Student: Which surface of the target does this binder cover? The target is the acyl-coenzyme A thioesterase THEM4, possibly just one domain of it, and the binder is a 66-residue minibinder.
Target sequence: MKSLQQRAAPDGVCFGCGVQNKQGLQIQSYWDDNQEYVIAHHTPDACYVGWPSLVYGGLISCLVDCHSNWTAMAYHYRAENREPETLPRIDCVTGTLNIKYIKPTPMGVPLLLKARVDGEVGRKTRVLCEVYAKDTLTALGDSVFVKVDVGHLARTI
Starting binder sequence: QRSFFDWLNDDDEDNPFSPKGQRKTQRETERNFREEERRLGGPGSSREFWDEFDPTDPESMRRWLQ

Tutor: It covers one face of a β-sheet and the loops beside it. The strands contribute V93 to Y101, then a stretch from R116 to Y132, then T136 to V146. The loops add W51 to L54 and I102 to P106. This surface is mixed: K100, R116, K124 and R126 are positive, D118, E130 and D142 are negative, and greasy patches such as L128, L137, L140 and P104 lie between them. The binder's long second helix crosses the strands, while its third and fourth helices sit over the loops. Everything here about structure and binding is inferred by computation; none of it has been observed in an experiment. A mutant that comes out ahead becomes the working design, and otherwise the working design stays as it is.

Student: The first mutant carries two replacements, W7->I and F33->V. The binder's W7, in helix 1, touches the target's R123 and V146. F33, in helix 2, lies against N98, I99, K100, L140, G141 and D142. What happens?

Tutor: Predicted affinity is far lower, so both aromatics stay. The model gives no reliable placement for this mutant, so there are no new contacts to read. Both replacements shrink a large aromatic side chain, which probably leaves less surface buried, but the pair can't be split.

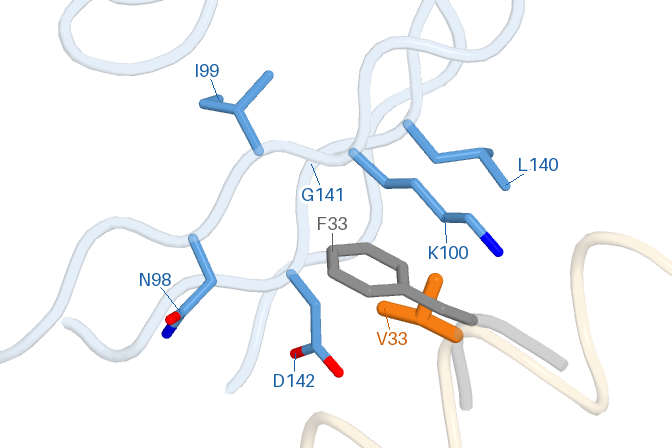
Close-up of F33->V, with the old side chain in gray, the new one in orange and the target's N98, I99, K100, L140, G141 and D142 in blue. Each close-up shows one of several predicted models, with close polar atoms joined by dashes; the discussion ignores those that don't recur across predictions.

Student: Now N32->R in helix 2. N32 rests on the target's L128 and hydrogen-bonds to D142. Does a longer, positive side chain do well there?

Tutor: It comes out behind in the prediction, and N32 is kept. R32 still touches L128 and forms a salt bridge with the target's D118, but the hydrogen bond to D142 is gone and the new charge sits near R126, also positive. That repulsion may cost more than the salt bridge returns.

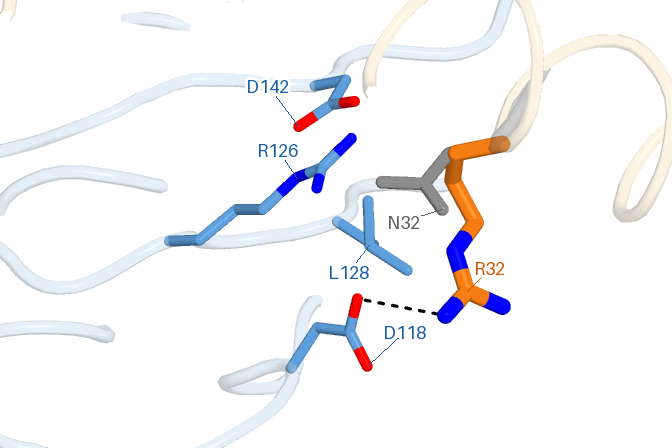
Close-up of N32->R beside the target's D118, R126, L128 and D142.

Student: The next mutant joins R39->K with F49->P. R39, in helix 2, forms a salt bridge with the target's E130 and sits near R116, a like charge. F49, in helix 3, lies on K103 and P104.

Tutor: This one falls far behind in the prediction, and neither replacement is adopted. Its pose is too uncertain to give contacts. Lysine keeps the positive charge at 39, whereas proline removes an aromatic ring and tends to disrupt helices, so F49->P is the likelier culprit. That remains a guess, since the two come together.

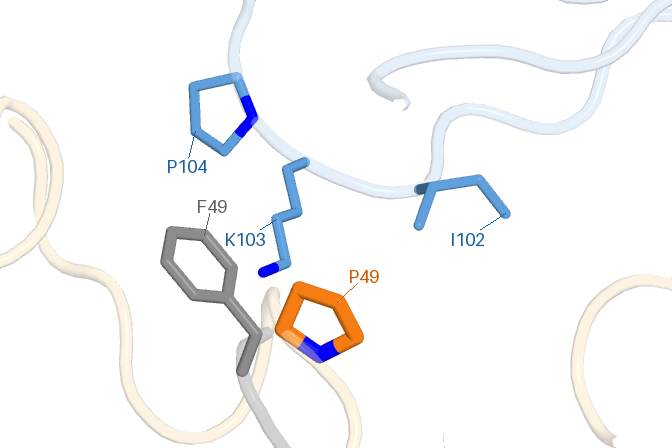
Close-up of F49->P near the target's I102, K103 and P104.

Student: What about F17->W with E37->D? F17 sits in a loop against the target's G95 and V146. E37, in helix 2, forms a salt bridge with K100 and touches I102.

Tutor: Predicted affinity is again much lower, so F17 and E37 remain. No trustworthy pose comes with the result. Tryptophan is bulkier than phenylalanine, and aspartate is shorter than glutamate, so either a poor fit at 17 or a shortened reach at 37 could be to blame.

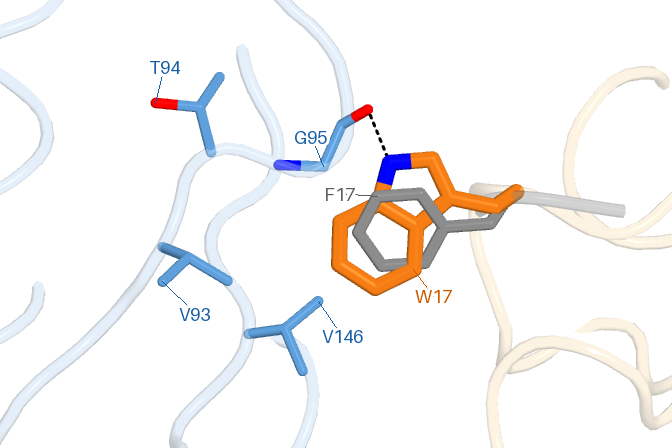
Close-up of F17->W near the target's V93, T94, G95 and V146.

Student: Then E28->K and R39->V, both in helix 2. E28 touches the target's R126 and forms a salt bridge with it; R39 has its salt bridge with E130.

Tutor: The mutant comes out far behind in the prediction, and the working design is unchanged. The new contacts can't be read with confidence. On charge alone, K28 would face a positive R126, and V39 has nothing to offer the negative E130. Both probably hurt, in proportions the pair can't show.

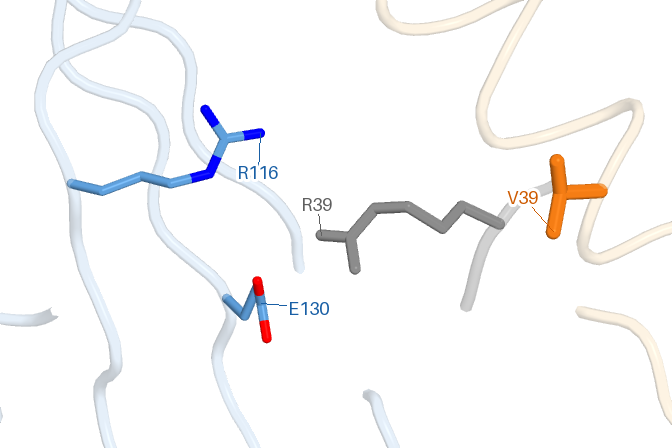
Close-up of R39->V, laid onto the earlier design's pose, with the target's R116 and E130.

Student: Two greasy positions next: F4->Y in helix 1 and L65->V in helix 4. F4 lies on the target's V148 and L153, and L65 on P106.

Tutor: Predicted affinity is lower, though not drastically, and both originals are kept. Y4 holds on to V148 but exchanges L153 for H152, while V65 has no lasting contact with the target. Valine is smaller than leucine, so lost greasy contact is a reasonable explanation, with the share of each replacement unknown.

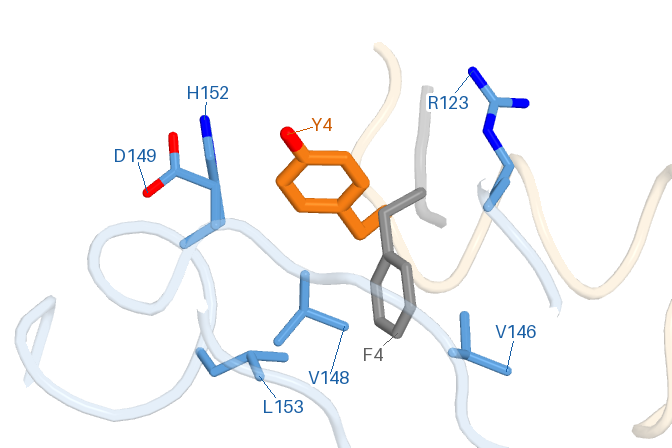
Close-up of F4->Y among the target's R123, V146, V148, D149, H152 and L153.

Student: Now T25->D and T29->S, one turn apart in helix 2. T25 touches the target's T96. T29 lies on N98 and D142 and hydrogen-bonds to N98, R126 and D142.

Tutor: This mutant comes out ahead in the prediction, so D25 and S29 both enter the working design. D25 keeps T96, gains hydrogen bonds to T96 and N98, and forms a salt bridge with R126. S29 still rests on N98 and D142 but loses its hydrogen bonds. E28 now sits near the target's D118, a like charge. The negative charge at 25 facing R126 is the likeliest source of the gain, though no mutant tests it alone.

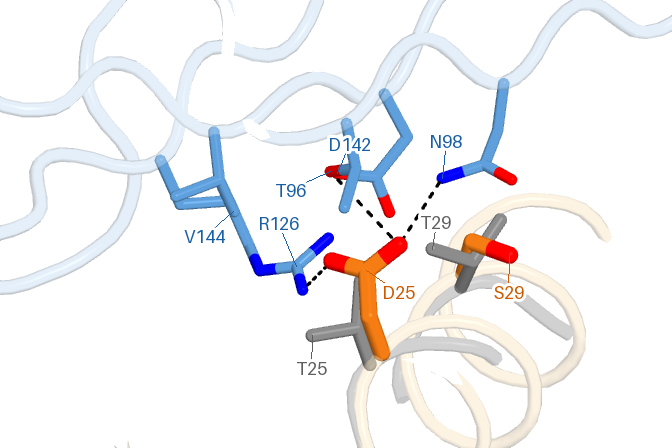
Close-up of T25->D and T29->S with the target's T96, N98, R126, D142 and V144.

Student: From that design, S29->Y comes with S46->W. S29 touches the target's N98 and D142, and S46, in helix 3, touches I102. Do bigger side chains bury more?

Tutor: Locally a little, yet predicted affinity is far lower, and both serines stay. Y29 touches the same two residues as before, and W46 adds K100 to I102. Elsewhere, F17 loses V146 and N32 loses L128. Perhaps the added bulk disturbs neighbouring contacts, but which replacement does so is unclear.

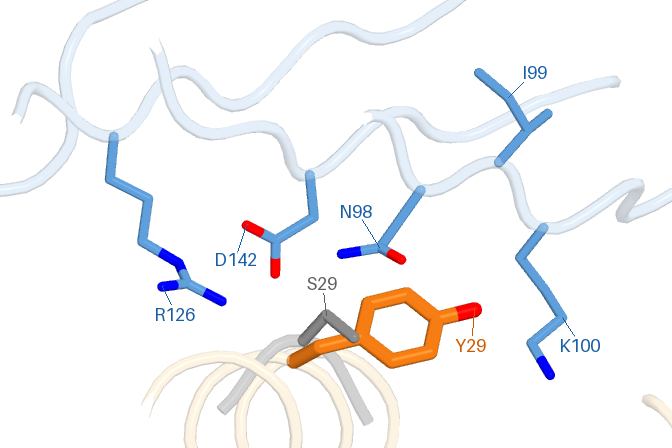
Close-up of S29->Y near the target's N98, I99, K100, R126 and D142.

Student: E28->Q and E30->D are next, both in helix 2. E28 has its salt bridge with the target's R126 and the nearby like charge of D118. E30 has no steady contact with the target.

Tutor: The prediction hardly moves, and the working design keeps both glutamates. Q28 still lies on R126 but without the salt bridge, and D30 touches nothing, like E30. Removing the charge at 28 also removes the repulsion from D118, so the two effects may roughly cancel.

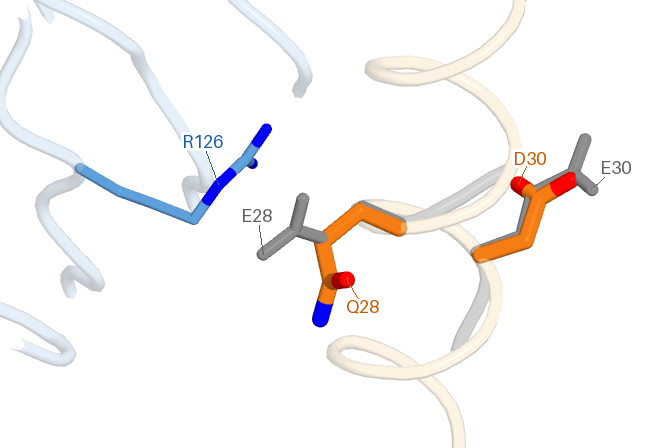
Close-up of E28->Q and E30->D with the target's R126.

Student: Now a single replacement, L40->N in helix 2. L40 lies on the target's E130 and L137.

Tutor: Predicted affinity drops a long way, and L40 stays. N40 has no steady contact with the target. E36 also loses its salt bridge with R116 and its contact with L128, and N32 loses L128, while S46 gains a hydrogen bond to the backbone of I102. A polar side chain is a poor substitute for leucine beside L137, and here the result belongs to position 40 alone.

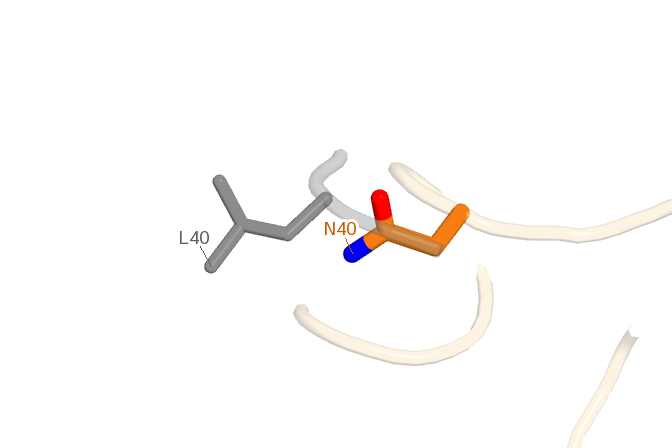
Close-up of L40->N, with the old binder laid onto the new pose and no target residue close enough to be drawn.

Student: What if position 40 becomes an aromatic that can also hydrogen-bond? This mutant has L40->H together with E28->M, so the contacts at stake are L40's with the target's E130 and L137, and E28's with R126.

Tutor: It comes out behind in the prediction, and neither is carried forward. H40 stays on L137 and hydrogen-bonds to Y132, but loses E130. M28 touches R126 without a salt bridge, and E36 loses L128. Histidine is more polar than leucine, which probably suits this greasy spot less well, though M28 may share the blame.

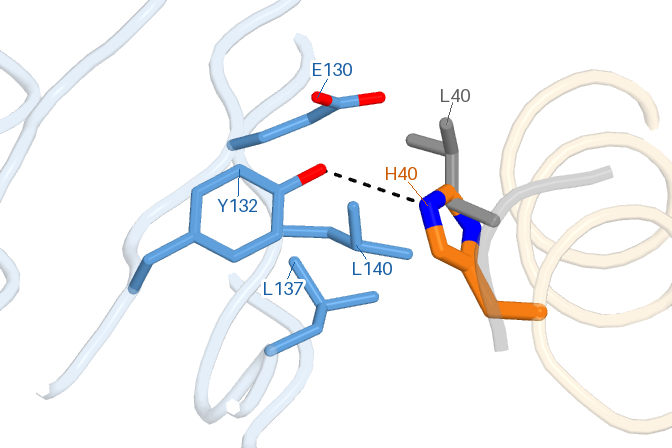
Close-up of L40->H near the target's E130, Y132, L137 and L140.

Student: Next, L40->Y with E37->D. Again L40 covers the target's E130 and L137, while E37 pairs with K100 and touches I102.

Tutor: This mutant lands far behind in the prediction, leaving L40 and E37 in place. The pose is not dependable enough to list contacts. Tyrosine is much larger than leucine and may not fit, but aspartate at 37 also appeared in the F17->W mutant that fared badly, so either replacement could be responsible.

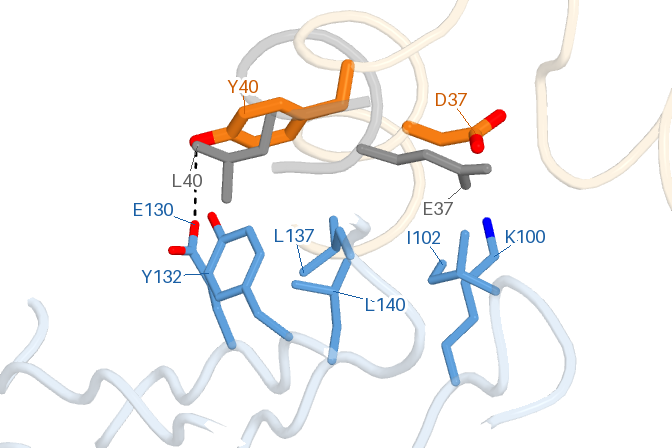
Close-up of L40->Y and E37->D with the target's K100, I102, E130, Y132, L137 and L140.

Student: Over to the loops: P55->L. P55 rests on the target's W51.

Tutor: There is no real change in the prediction, and P55 stays. L55 rests on W51 just as proline does. L65 gains S53, while W50 loses its hydrogen bond to the backbone of Y101 and F53 loses L54. One greasy residue seems to serve about as well as another here.

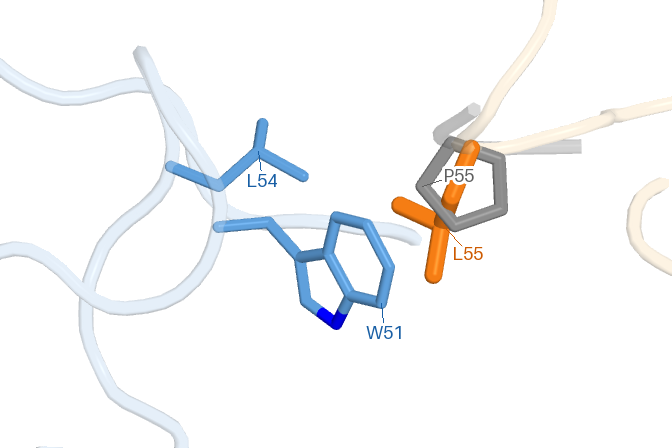
Close-up of P55->L near the target's W51 and L54.

Student: In helix 4, M61->I comes with W64->Y. M61 sits on the target's L54. W64 lies on K103 and P104 and hydrogen-bonds to the backbone of P104.

Tutor: Predicted affinity is higher, and I61 and Y64 join the working design. Both keep their predecessors' contacts, including the hydrogen bond to the backbone of P104, and W50 also settles against Y101. The contacts barely explain the gain, and the two replacements can't be ranked. What they do show is that tyrosine, aromatic and polar at once, can do tryptophan's job here.

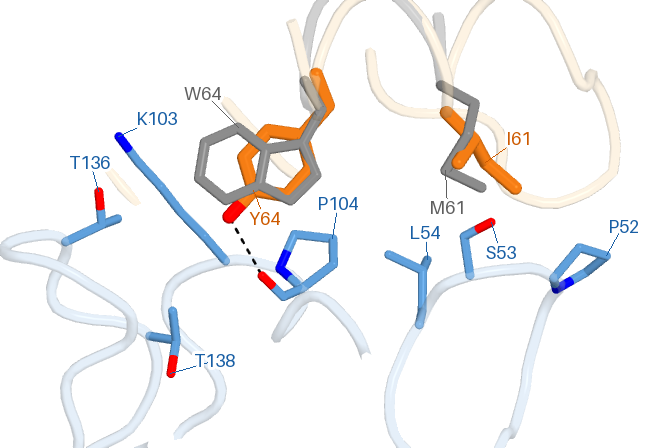
Close-up of W64->Y and M61->I near the target's P52, S53, L54, K103, P104, T136 and T138.

Student: Now the binder's first residue, Q1->K. Q1 has no steady contact with the target.

Tutor: The prediction stays level, and Q1 is retained. K1 makes no steady contact either, so a new charge this far from the interface has little to act on.

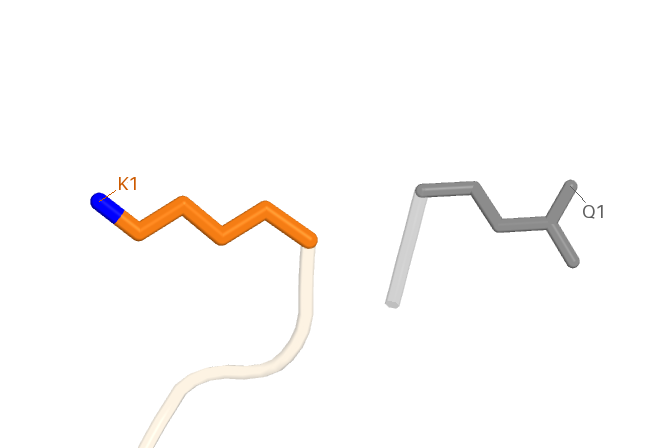
Close-up of Q1->K, with the old binder laid onto the new pose and no target residue close enough to be drawn.

Student: And E13->D, in the loop before helix 2? E13 only grazes the target's K124.

Tutor: That is another near tie in the prediction, so E13 stays. D13 has the same marginal contact with K124. The charge is unchanged and the contact was slight to begin with, so little difference is expected.

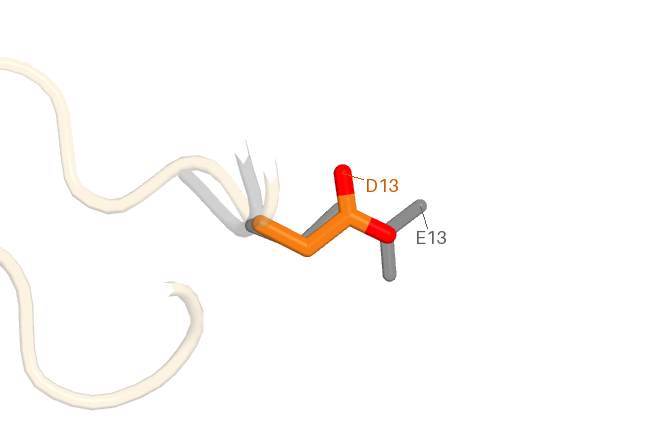
Close-up of E13->D, with no target residue close enough to be drawn.

Student: Back to position 40 with L40->M, a replacement that stays greasy. L40 is still on the target's E130 and L137.

Tutor: It comes out behind in the prediction, and leucine holds its place. M40 moves to Y132, giving up E130 and L137, and E36 loses its salt bridge with R116. So a greasy side chain is not enough by itself; leucine's shape seems to matter too.

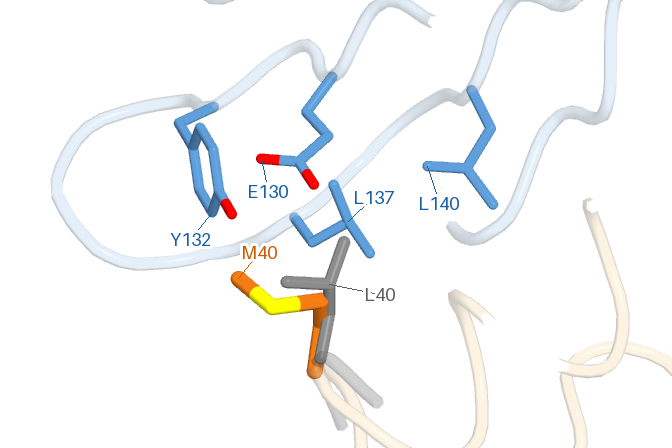
Close-up of L40->M near the target's E130, Y132, L137 and L140.

Student: Right beside it is G41->V, at the end of helix 2. G41 has no steady contact with the target.

Tutor: Predicted affinity is higher, and V41 is carried forward. It now rests on the target's L137, next to L40. Glycine has no side chain to offer, so the added greasy contact is the likely reason, and this replacement is tested alone.

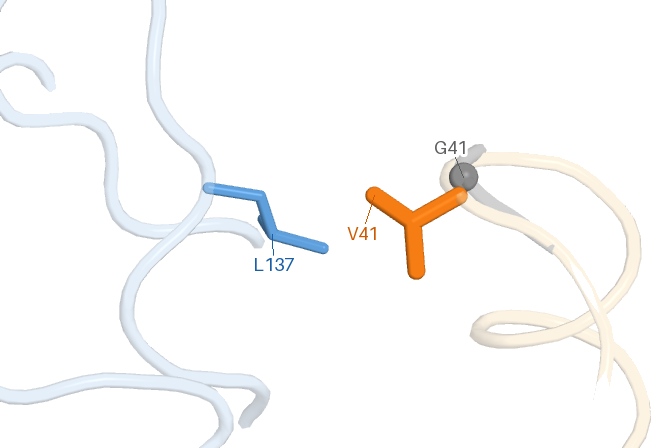
Close-up of G41->V with the target's L137.

Student: Then D25->E and N32->H, both in helix 2. D25 hydrogen-bonds to the target's T96 and N98 and pairs with R126. N32 touches L128 and hydrogen-bonds to D142.

Tutor: The mutant comes out behind in the prediction, so D25 and N32 stay. E25 pairs with both K124 and R126 and touches T96 and V144, but loses the hydrogen bonds to T96 and N98. H32 bonds to D118 and D142 and touches L128, R126 and D142, and S29 gains hydrogen bonds to N98 and D142. On paper that is more contact, so the contacts don't explain the drop.

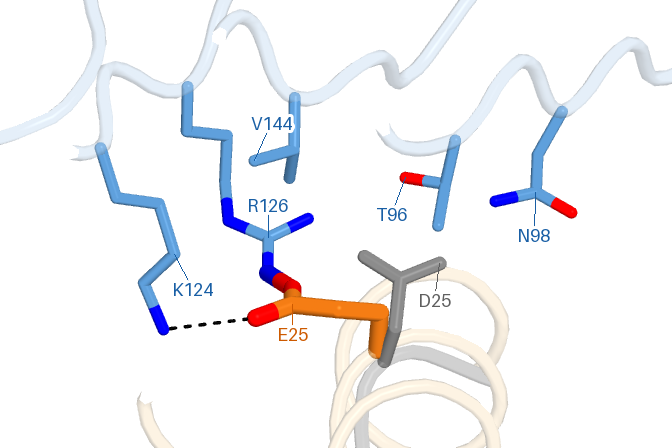
Close-up of D25->E near the target's T96, N98, K124, R126 and V144.

Student: So which design stands as the overall best?

Tutor: It is the G41->V mutant, which also carries T25->D, T29->S, M61->I and W64->Y. Its predicted affinity is far higher than the starting design's.
Final binder sequence: QRSFFDWLNDDDEDNPFSPKGQRKDQRESERNFREEERRLVGPGSSREFWDEFDPTDPESIRRYLQ

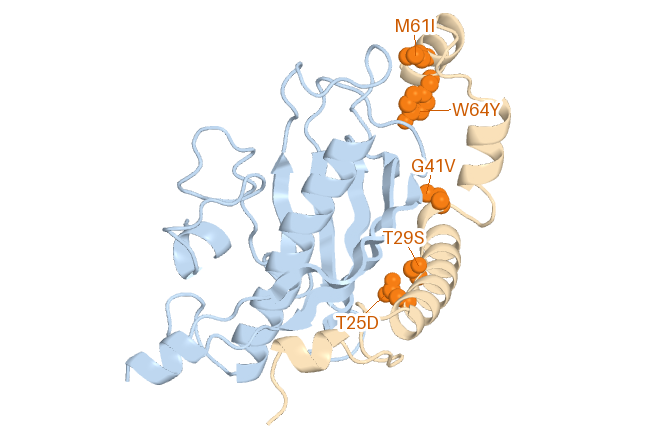
The whole final complex, with the target in pale blue, the binder in pale orange and the side chains that differ from the start as orange spheres.

Student: What does this target want from a binder, then?

Tutor: The predictions favor a greasy, well-fitted contact at the end of helix 2. Position 40 is the clearest case: leucine outranks asparagine and methionine in single replacements, and the mutants with histidine or tyrosine also fall behind, though each has a second change. Valine at 41 extends that contact over the target's L137.

Along the rest of helix 2, the predictions favor side chains that answer the target's charges. Aspartate at 25, facing R126, belongs to a mutant that gains, and the one with glutamate there loses, but both have partners. At 32, asparagine is preferred to arginine, which brings a positive charge near R126. The salt bridge from E28 looks less critical, since the mutant with glutamine there holds level. E37 and R39 face K100 and E130, and every mutant that changes them does badly, always alongside another replacement.

Aromatic residues cover much of the remaining surface: F33 on the strands, F17 by G95 and V146, F49 and W50 on K103 and P104. Mutants that alter F33, F17 or F49 fall far behind, again never singly, so keeping them is the cautious choice. Over the loops, isoleucine at 61 and tyrosine at 64 are favored as a pair, and position 55 accepts proline or leucine.

The things to avoid are a polar residue at 40, a positive charge near R126, and, more tentatively, large side chains at 29 and 46 or a proline at 49. Changes at positions 1 and 13, at the margins of the interface, promise little either way.